Designing an antibody against a carboxymuconolactone decarboxylase family protein

A glutamate near the end of a helix, flanked by an alanine and an arginine, marks the site on our target, a carboxymuconolactone decarboxylase family protein from the Terrabacteria group. All structures and outcomes here are model predictions, not experimental results.

The target sequence is: MSRLSGRGAGNRSVAWSYGDLYVRPELARRDRELMCLGVLTALGDTGAQLEVHVNGALNAGLTPSEIVEALLQAVVYCGVPRAVNATLVAKKVFAERNLLPVRPTPAG

The starting antibody Fv is: VH: QVQLVQSGAEVKKPGASVKVSCKASGYTFTNYSMHWVRQAPGQGLEWMGRILPGNGNTKYAPRLQDRVTMTRDTSTSTVYMELSSLRSEDTAVYYCARLGSYKPAYWGQGTTVTVSS VL: DVVMTQSPLSLPVTLGQPASISCKSSQSLQDSDGDNYLNWFQQRPGQSPRRLIYEASKRASGVPDRFSGSGSGTDFTLKISRVEAEDVGVYYCMQSLGSTSTFGQGTRLEIK

In silico complex, binder last:
Amino acid sequence: MSRLSGRGAGNRSVAWSYGDLYVRPELARRDRELMCLGVLTALGDTGAQLEVHVNGALNAGLTPSEIVEALLQAVVYCGVPRAVNATLVAKKVFAERNLLPVRPTPAG
Amino acid sequence: QVQLVQSGAEVKKPGASVKVSCKASGYTFTNYSMHWVRQAPGQGLEWMGRILPGNGNTKYAPRLQDRVTMTRDTSTSTVYMELSSLRSEDTAVYYCARLGSYKPAYWGQGTTVTVSS
Amino acid sequence: DVVMTQSPLSLPVTLGQPASISCKSSQSLQDSDGDNYLNWFQQRPGQSPRRLIYEASKRASGVPDRFSGSGSGTDFTLKISRVEAEDVGVYYCMQSLGSTSTFGQGTRLEIK
Repeated sequence: MSRLSGRGAGNRSVAWSYGDLYVRPELARRDRELMCLGVLTALGDTGAQLEVHVNGALNAGLTPSEIVEALLQAVVYCGVPRAVNATLVAKKVFAERNLLPVRPTPAG
Repeated sequence: QVQLVQSGAEVKKPGASVKVSCKASGYTFTNYSMHWVRQAPGQGLEWMGRILPGNGNTKYAPRLQDRVTMTRDTSTSTVYMELSSLRSEDTAVYYCARLGSYKPAYWGQGTTVTVSS
Repeated sequence: DVVMTQSPLSLPVTLGQPASISCKSSQSLQDSDGDNYLNWFQQRPGQSPRRLIYEASKRASGVPDRFSGSGSGTDFTLKISRVEAEDVGVYYCMQSLGSTSTFGQGTRLEIK
């Protein structure tokens, strides 16, 4: 059983799932992950999906500090509580990978 | 379900190198760090380092960083640990382990490496 | 390098009695959120280690509630409320703050 591949019969005309979308050349995988993180943060109550996509962002080459900045960017539209919840999910993923503490980005 | 299966025992002479493999199954290989830990006979556990299989990034224990190299092959879900310039004190059981903070820890069965003249 | 020091190194205990193992780190293991990156592992004779405690005080899945962890910063304790025969083995603390980890020397728990 596919996950979120648009398994409703109405999505057969576009052959896309997470995997299908992520190989399309028009947008890089790392940029797709940043967009996913922003959307999931704003939706709220998306901890499981946030965990998947924080992992995906790391695997696509994003640093922990870049991921935290993306979640902080979401505050502008979704407010502090949702951004904090997303950051707590990210912290858990970073801990699992031995990536804490999150290093400040060097100036410049 | 989660399994970490390591390569077999090795006997080496001082100055040689050893490369131990650890094949993972039952989980998303690229989402978890893989650690290497060794245990000399009758002694405690020594953390050697870890690799992030998703991008290959590594961190090594300072005592070993000049001699240890960790790599992975995502197509076979396998991590490797290579230790060079072997000494008799490197005689130990070498474990691969998935040691995350919030998920259960899993350990390979161990690989005995014996370094003797 | 973060040095982890355990005491005692050998701990004979009577069945049914409590046991306590201390672990001290050379640097604080507490992050800015107050979380402590200290783990406790158990290694039974002839077996691979297993995690008992993470984040200093949280019991890993499947670990009996007679095991508890406490402490913060640099001083940590593992307690077994009532030692059972299956608890024989060596107990290790491990720090996981930052990019490297280190184990304590181990505490061998034996039944008197």

HC and LC mark the binder's heavy and light chains, while target residues, such as that glutamate, E96, carry no prefix. Numbering runs sequentially along each chain. Each variant is made from the working design, the best so far, and compared with it.

What is your call on LC D35N/Y37L: keep, cut, or indifferent? Cut; predicted binding worsens. In CDR-L1, LC D35 forms a salt bridge with K91 and LC Y37 rests against L100. The changes remove a negative charge and an aromatic ring. Either loss could matter, but the variant cannot be placed reliably on the target.

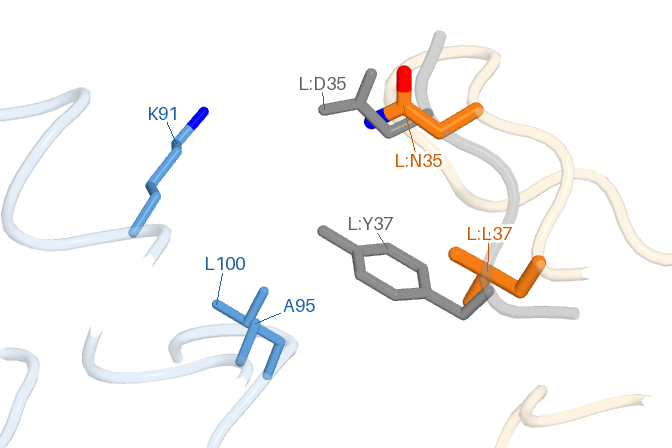
LC D35N/Y37L is shown near K91, A95 and L100, with old side chains gray, new ones orange and target residues blue. Here and below, any dashes link polar atoms that lie close in one sampled model; the description keeps to bonds found in a majority of the models.

Is the binder worse after HC H35Y/S101Y? No, it is predicted to bind about the same. In CDR-H1, HC Y35 packs against and hydrogen bonds to N98, which the histidine only grazes. In CDR-H3, HC Y101 leans on E96 but gives up the serine's A95 contact and backbone hydrogen bond to E96. Gain and loss may cancel, and the working design stays.

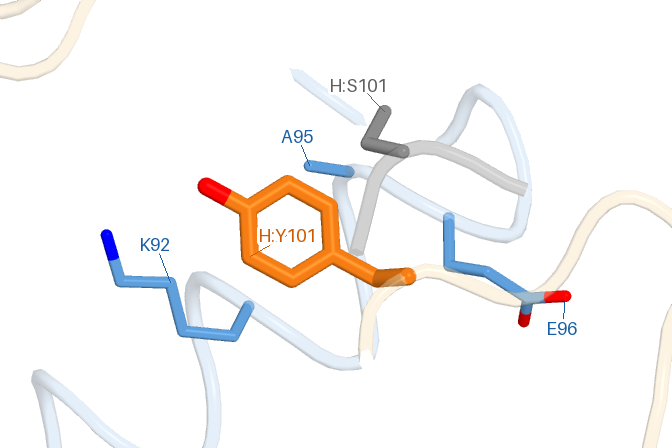
HC S101Y is shown with target K92, A95 and E96.

If HC S33I/LC D31I goes in, is the complex more or less stable? Less stable, by prediction. HC S33 in CDR-H1 hydrogen bonds to the E96 backbone and touches R97, while LC D31 in CDR-L1 pairs with K91. No dependable pose emerges, but isoleucine offers neither the hydroxyl nor the charge.

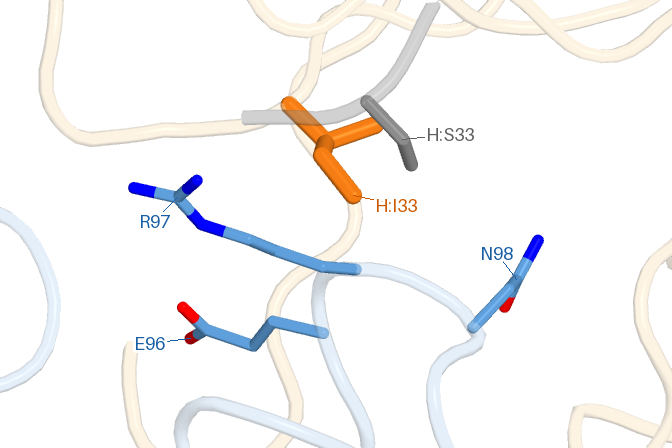
HC S33I appears beside target E96, R97 and N98.

Should HC S33I/K103N be considered a gain-of-binding variant? No, it is predicted to lose binding. The same isoleucine now comes with the loss of a CDR-H3 lysine that forms a salt bridge with E51 and lies along E96. Asparagine is shorter and neutral, though the new contacts are uncertain and neither change can be blamed alone.

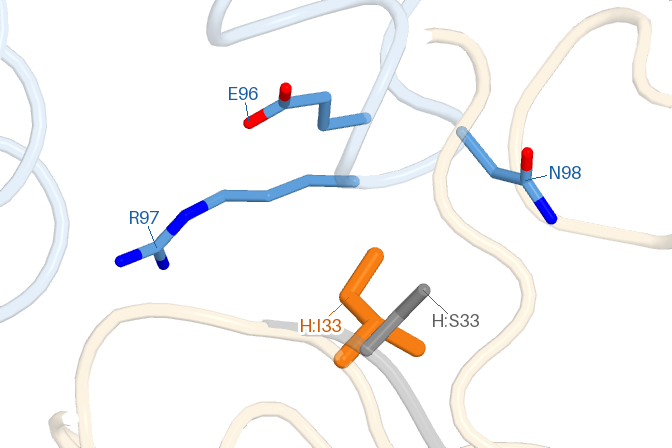
Target E96, R97 and N98 are drawn around HC S33I.

Keep, cut, or indifferent on HC S33F/LC S101Y? Cut; computed binding worsens. Rings replace the serine beside E96 and R97 and a CDR-L3 serine that just brushes N98. Crowding near the helix end is plausible, although there is no trustworthy pose to confirm it.

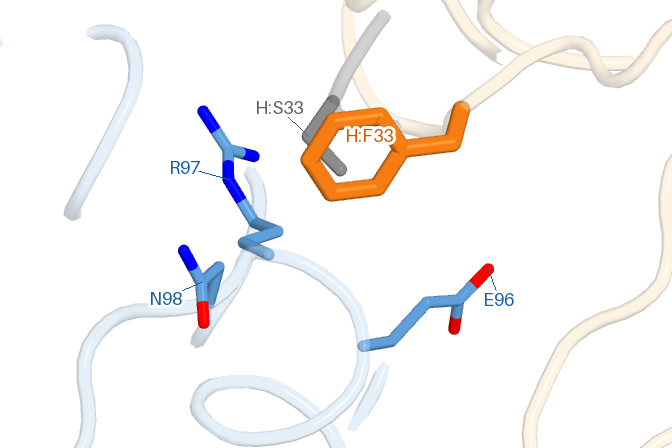
HC S33F is shown with target E96, R97 and N98.

Does HC G100K/LC Y37D make a worse binder than the working design? Yes, it is expected to bind worse. HC G100 in CDR-H3 sits at the edge of E96, where a long lysine may not fit, and aspartate is a poor substitute for a ring against hydrophobic L100. The variant's placement is unresolved, so both reasons are inferences.

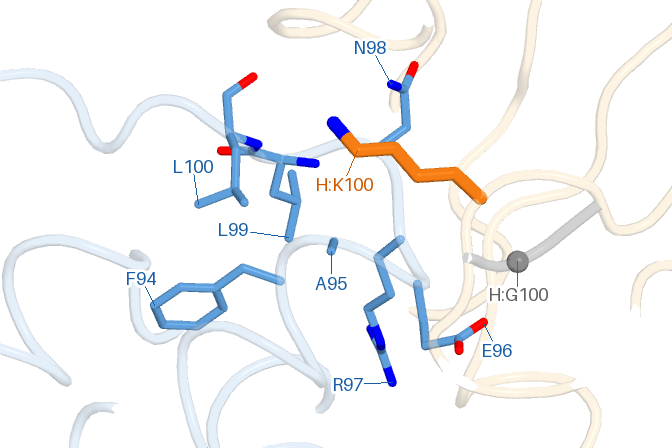
HC G100K, laid onto the earlier design's pose, is shown with target F94 through L100.

With HC N31E/G54K, is the complex more or less stable? Less stable in the model. HC N31 in CDR-H1 touches target N55 and hydrogen bonds to N59 and, through its backbone, R97. HC G54 in CDR-H2 skims N59. Long charged side chains may suit this patch poorly, but where they settle is unclear.

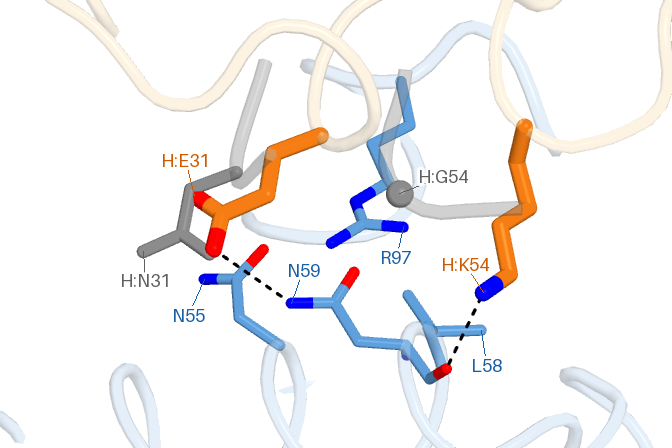
HC N31E/G54K appears with target N55, L58, N59 and R97.

Does HC G100S/LC S99E count as a gain-of-binding variant? Yes, the predicted gain is large, and it becomes the working design. HC S100 only grazes E96, as the glycine does, and in CDR-L3 faint contacts with N98 and L100 give way to a glutamate with no steady partner. Elsewhere, HC H35 meets N98, HC N55 bonds to the L58 backbone and LC Y37 reaches P101, while CDR-H3 loses its E51 salt bridge and some backbone hydrogen bonds to E96. These contacts do not explain so large a gain.

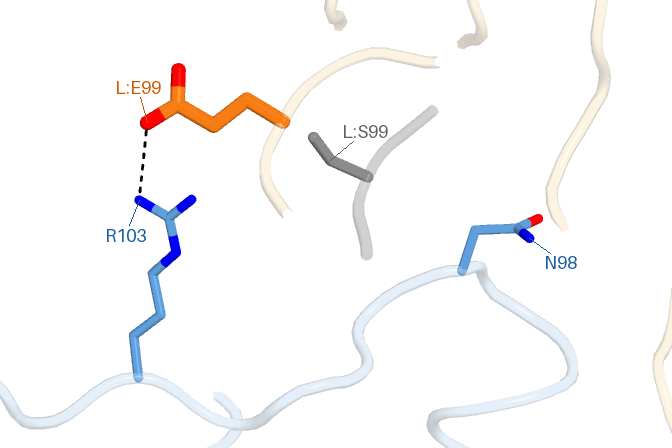
LC S99E is shown with target N98 and R103.

What is your call on HC N31W/L52D? Keep; predicted binding improves greatly, and both changes carry forward. Where the asparagine rests only on target N55, HC W31 spreads across E51, V52 and N55. In CDR-H2, HC D52 turns a packing contact with R97 into a salt bridge. A broad ring on a helix face and an acid beside an arginine both make chemical sense, but their shares of the gain cannot be separated.

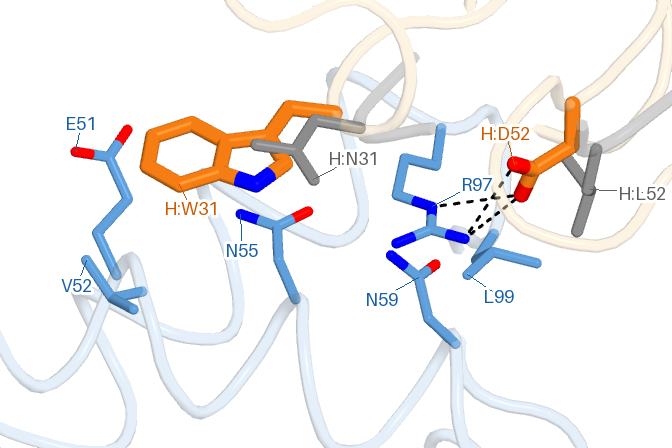
HC N31W/L52D is shown with target E51, V52, N55 and R97.

Is the binder worse after HC Y32W/S33T? Yes, it is predicted to bind far worse. In CDR-H1, the tryptophan lies on E96 as the tyrosine does. The threonine keeps the bonds to the E96 and R97 backbones and packs against R97 and N98, but loses the serine's hydrogen bond to N98. So modest a shift hardly explains the drop, though added bulk may strain a close fit.

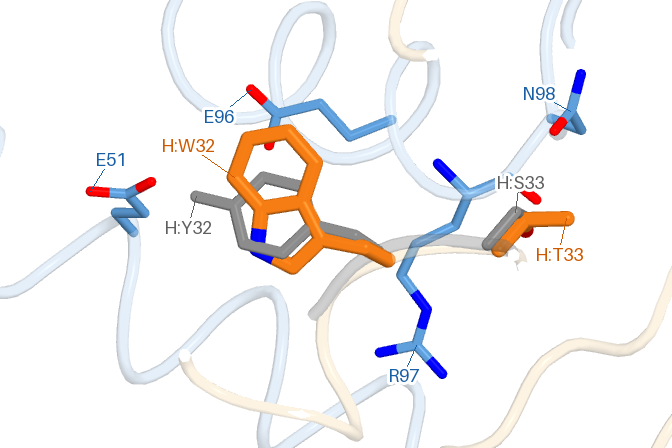
HC Y32W/S33T appears with target E51, E96, R97 and N98.

If HC T30Y/LC D35Q goes in, is the complex more or less stable? Far less stable, as modelled. HC T30 in CDR-H1 hydrogen bonds to N59, whereas tyrosine only brushes that area. Neutral LC Q35 loses the K91 salt bridge and finds no lasting replacement. Both lost polar contacts may contribute.

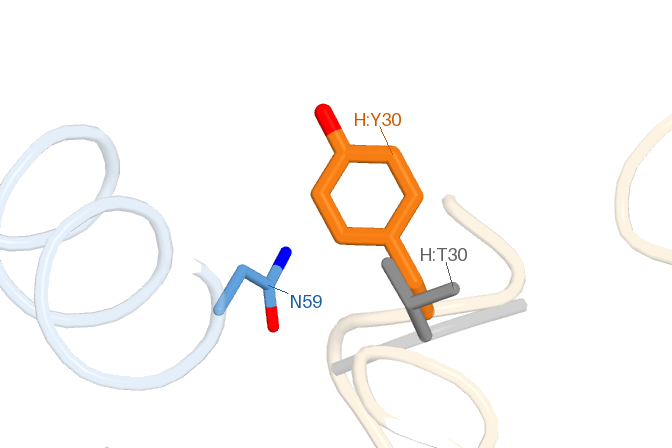
HC T30Y is drawn beside target N59.

Should HC R50H/S100R be considered a gain-of-binding variant? No, the predicted loss is large. In CDR-H2, histidine keeps the arginine's packing against N98 and adds a hydrogen bond, while HC R100 replaces a hydrogen bond to E96 with a salt bridge. However, HC S33 loses its bond to N98 and HC S101 its backbone bond to E96. Attractive new contacts may come at their neighbours' expense.

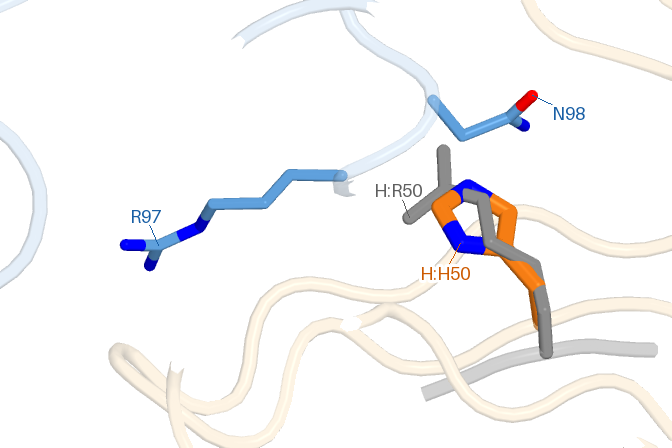
HC R50H is shown with target R97 and N98.

Keep, cut, or indifferent on HC W31S/Y102Q? Cut; expected binding worsens. Serine cannot cover E51, V52 and N55 as tryptophan does. In CDR-H3, glutamine keeps the A95 contact but loses the tyrosine's K92 packing and backbone bond to E96. The LC D35 salt bridge also goes. Reduced aromatic coverage of the helices is a likely cause.

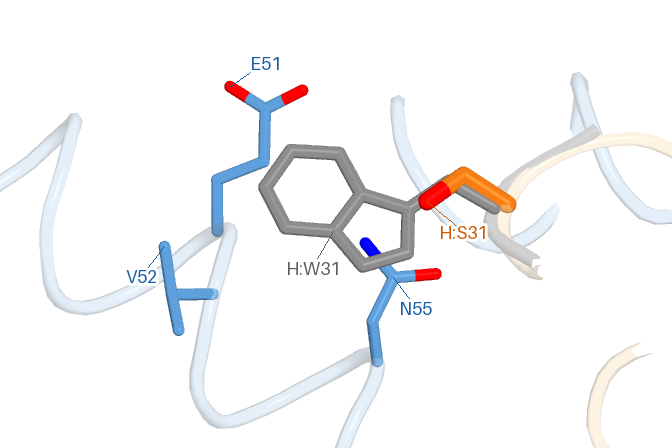
HC W31S appears with target E51, V52 and N55.

Does HC S100G/S101I make a worse binder? No, it is predicted to bind better, and it becomes the working design. Restoring glycine gives up a hydrogen bond to E96, while HC I101 keeps its backbone bond to E96 and adds packing against A95, whose methyl group suits a nonpolar partner. HC T30 and HC S33 also regain contacts with R97, and HC N55 bonds to the L58 backbone. The serine at HC 100 seems dispensable, at least beside this isoleucine.

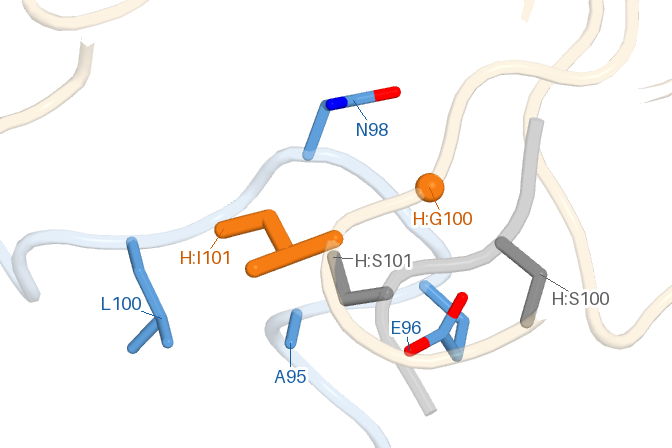
HC S100G/S101I is shown with target A95, E96, N98 and L100.

With HC Y32H/Y102F, is the complex more or less stable? About equally stable, by prediction, so the working design stays. Histidine still rests on E96, and phenylalanine preserves the K92 and A95 packing and the backbone bond to E96. Neither tyrosine hydroxyl appears essential.

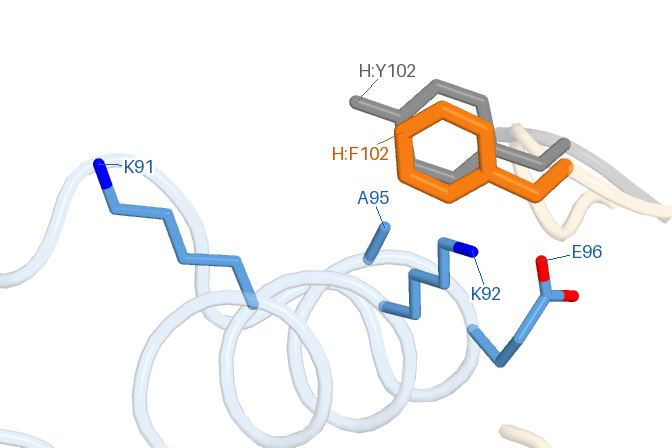
HC Y102F is drawn with target K91, K92, A95 and E96.

Is HC T30H/N55Y a gain-of-binding variant? No, computed binding falls sharply. Histidine loses the threonine's hydrogen bonds to N59 and R97. In CDR-H2, tyrosine lies against L58 instead of bonding to its backbone. HC K103 regains the E51 salt bridge, but this apparently cannot make up for losing short, well-placed polar side chains.

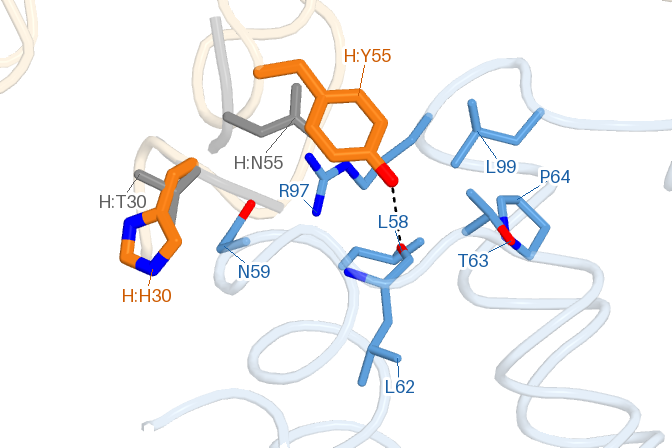
HC T30H/N55Y appears with target L58, N59, L62 and R97.

What is your call on HC Y32S/Y102I? Cut; predicted binding worsens. HC S32 scarcely reaches E96, against which the tyrosine packs, whereas HC I102 retains the contacts with K92, A95 and E96. That points toward the lost ring at HC 32, although the isoleucine may share the blame.

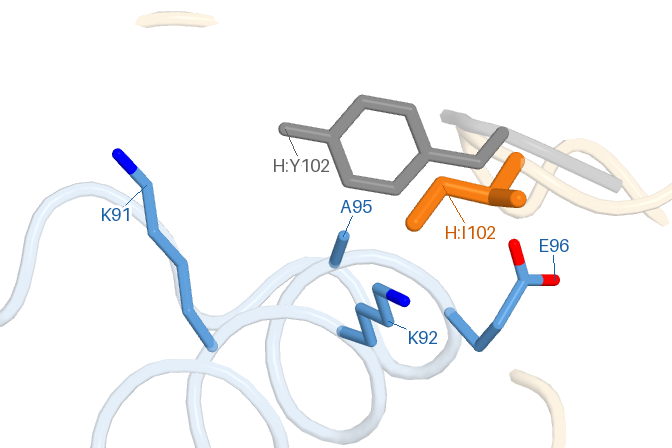
HC Y102I is shown with target K91, K92, A95 and E96.

The best design overall carries HC N31W/L52D/S101I and LC S99E, with HC 100 back at glycine. It is predicted to bind far better than the start, and its interface is modelled with confidence.

Its sequence is: VH: QVQLVQSGAEVKKPGASVKVSCKASGYTFTWYSMHWVRQAPGQGLEWMGRIDPGNGNTKYAPRLQDRVTMTRDTSTSTVYMELSSLRSEDTAVYYCARLGIYKPAYWGQGTTVTVSS VL: DVVMTQSPLSLPVTLGQPASISCKSSQSLQDSDGDNYLNWFQQRPGQSPRRLIYEASKRASGVPDRFSGSGSGTDFTLKISRVEAEDVGVYYCMQSLGETSTFGQGTRLEIK

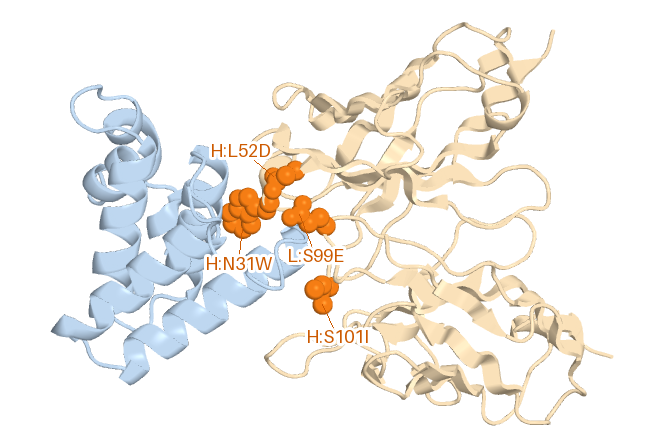
The final complex shows the target in pale blue and the binder in pale orange, with side chains that differ from the start as orange spheres.

The predictions favor a binder that closely grips E96, R97 and N98, where helix turns into loop. Because changes come in pairs, each preference is an inference. The favored arrangement has a small serine at HC 33, glycine or serine at HC 100, a modest ring at HC 32, an acid at HC 52 facing R97, and CDR-H3 backbone hydrogen bonds to E96.

Around that core, the predictions favor tryptophan at HC 31 across E51, V52 and N55, isoleucine at HC 101 on A95, and tyrosine or phenylalanine at HC 102 over K92 and A95. Short polar residues at HC 30 and HC 55 suit N59 and the L58 backbone. An acid at LC 35 suits K91, and a ring at LC 37 suits L100 and P101, while LC E99 stays without a clear contact role. The predictions argue against enlarging HC 33, putting long basic side chains at HC 100, placing rings at HC 30, neutralizing LC 35, and stripping away the aromatic side chains that cover the target.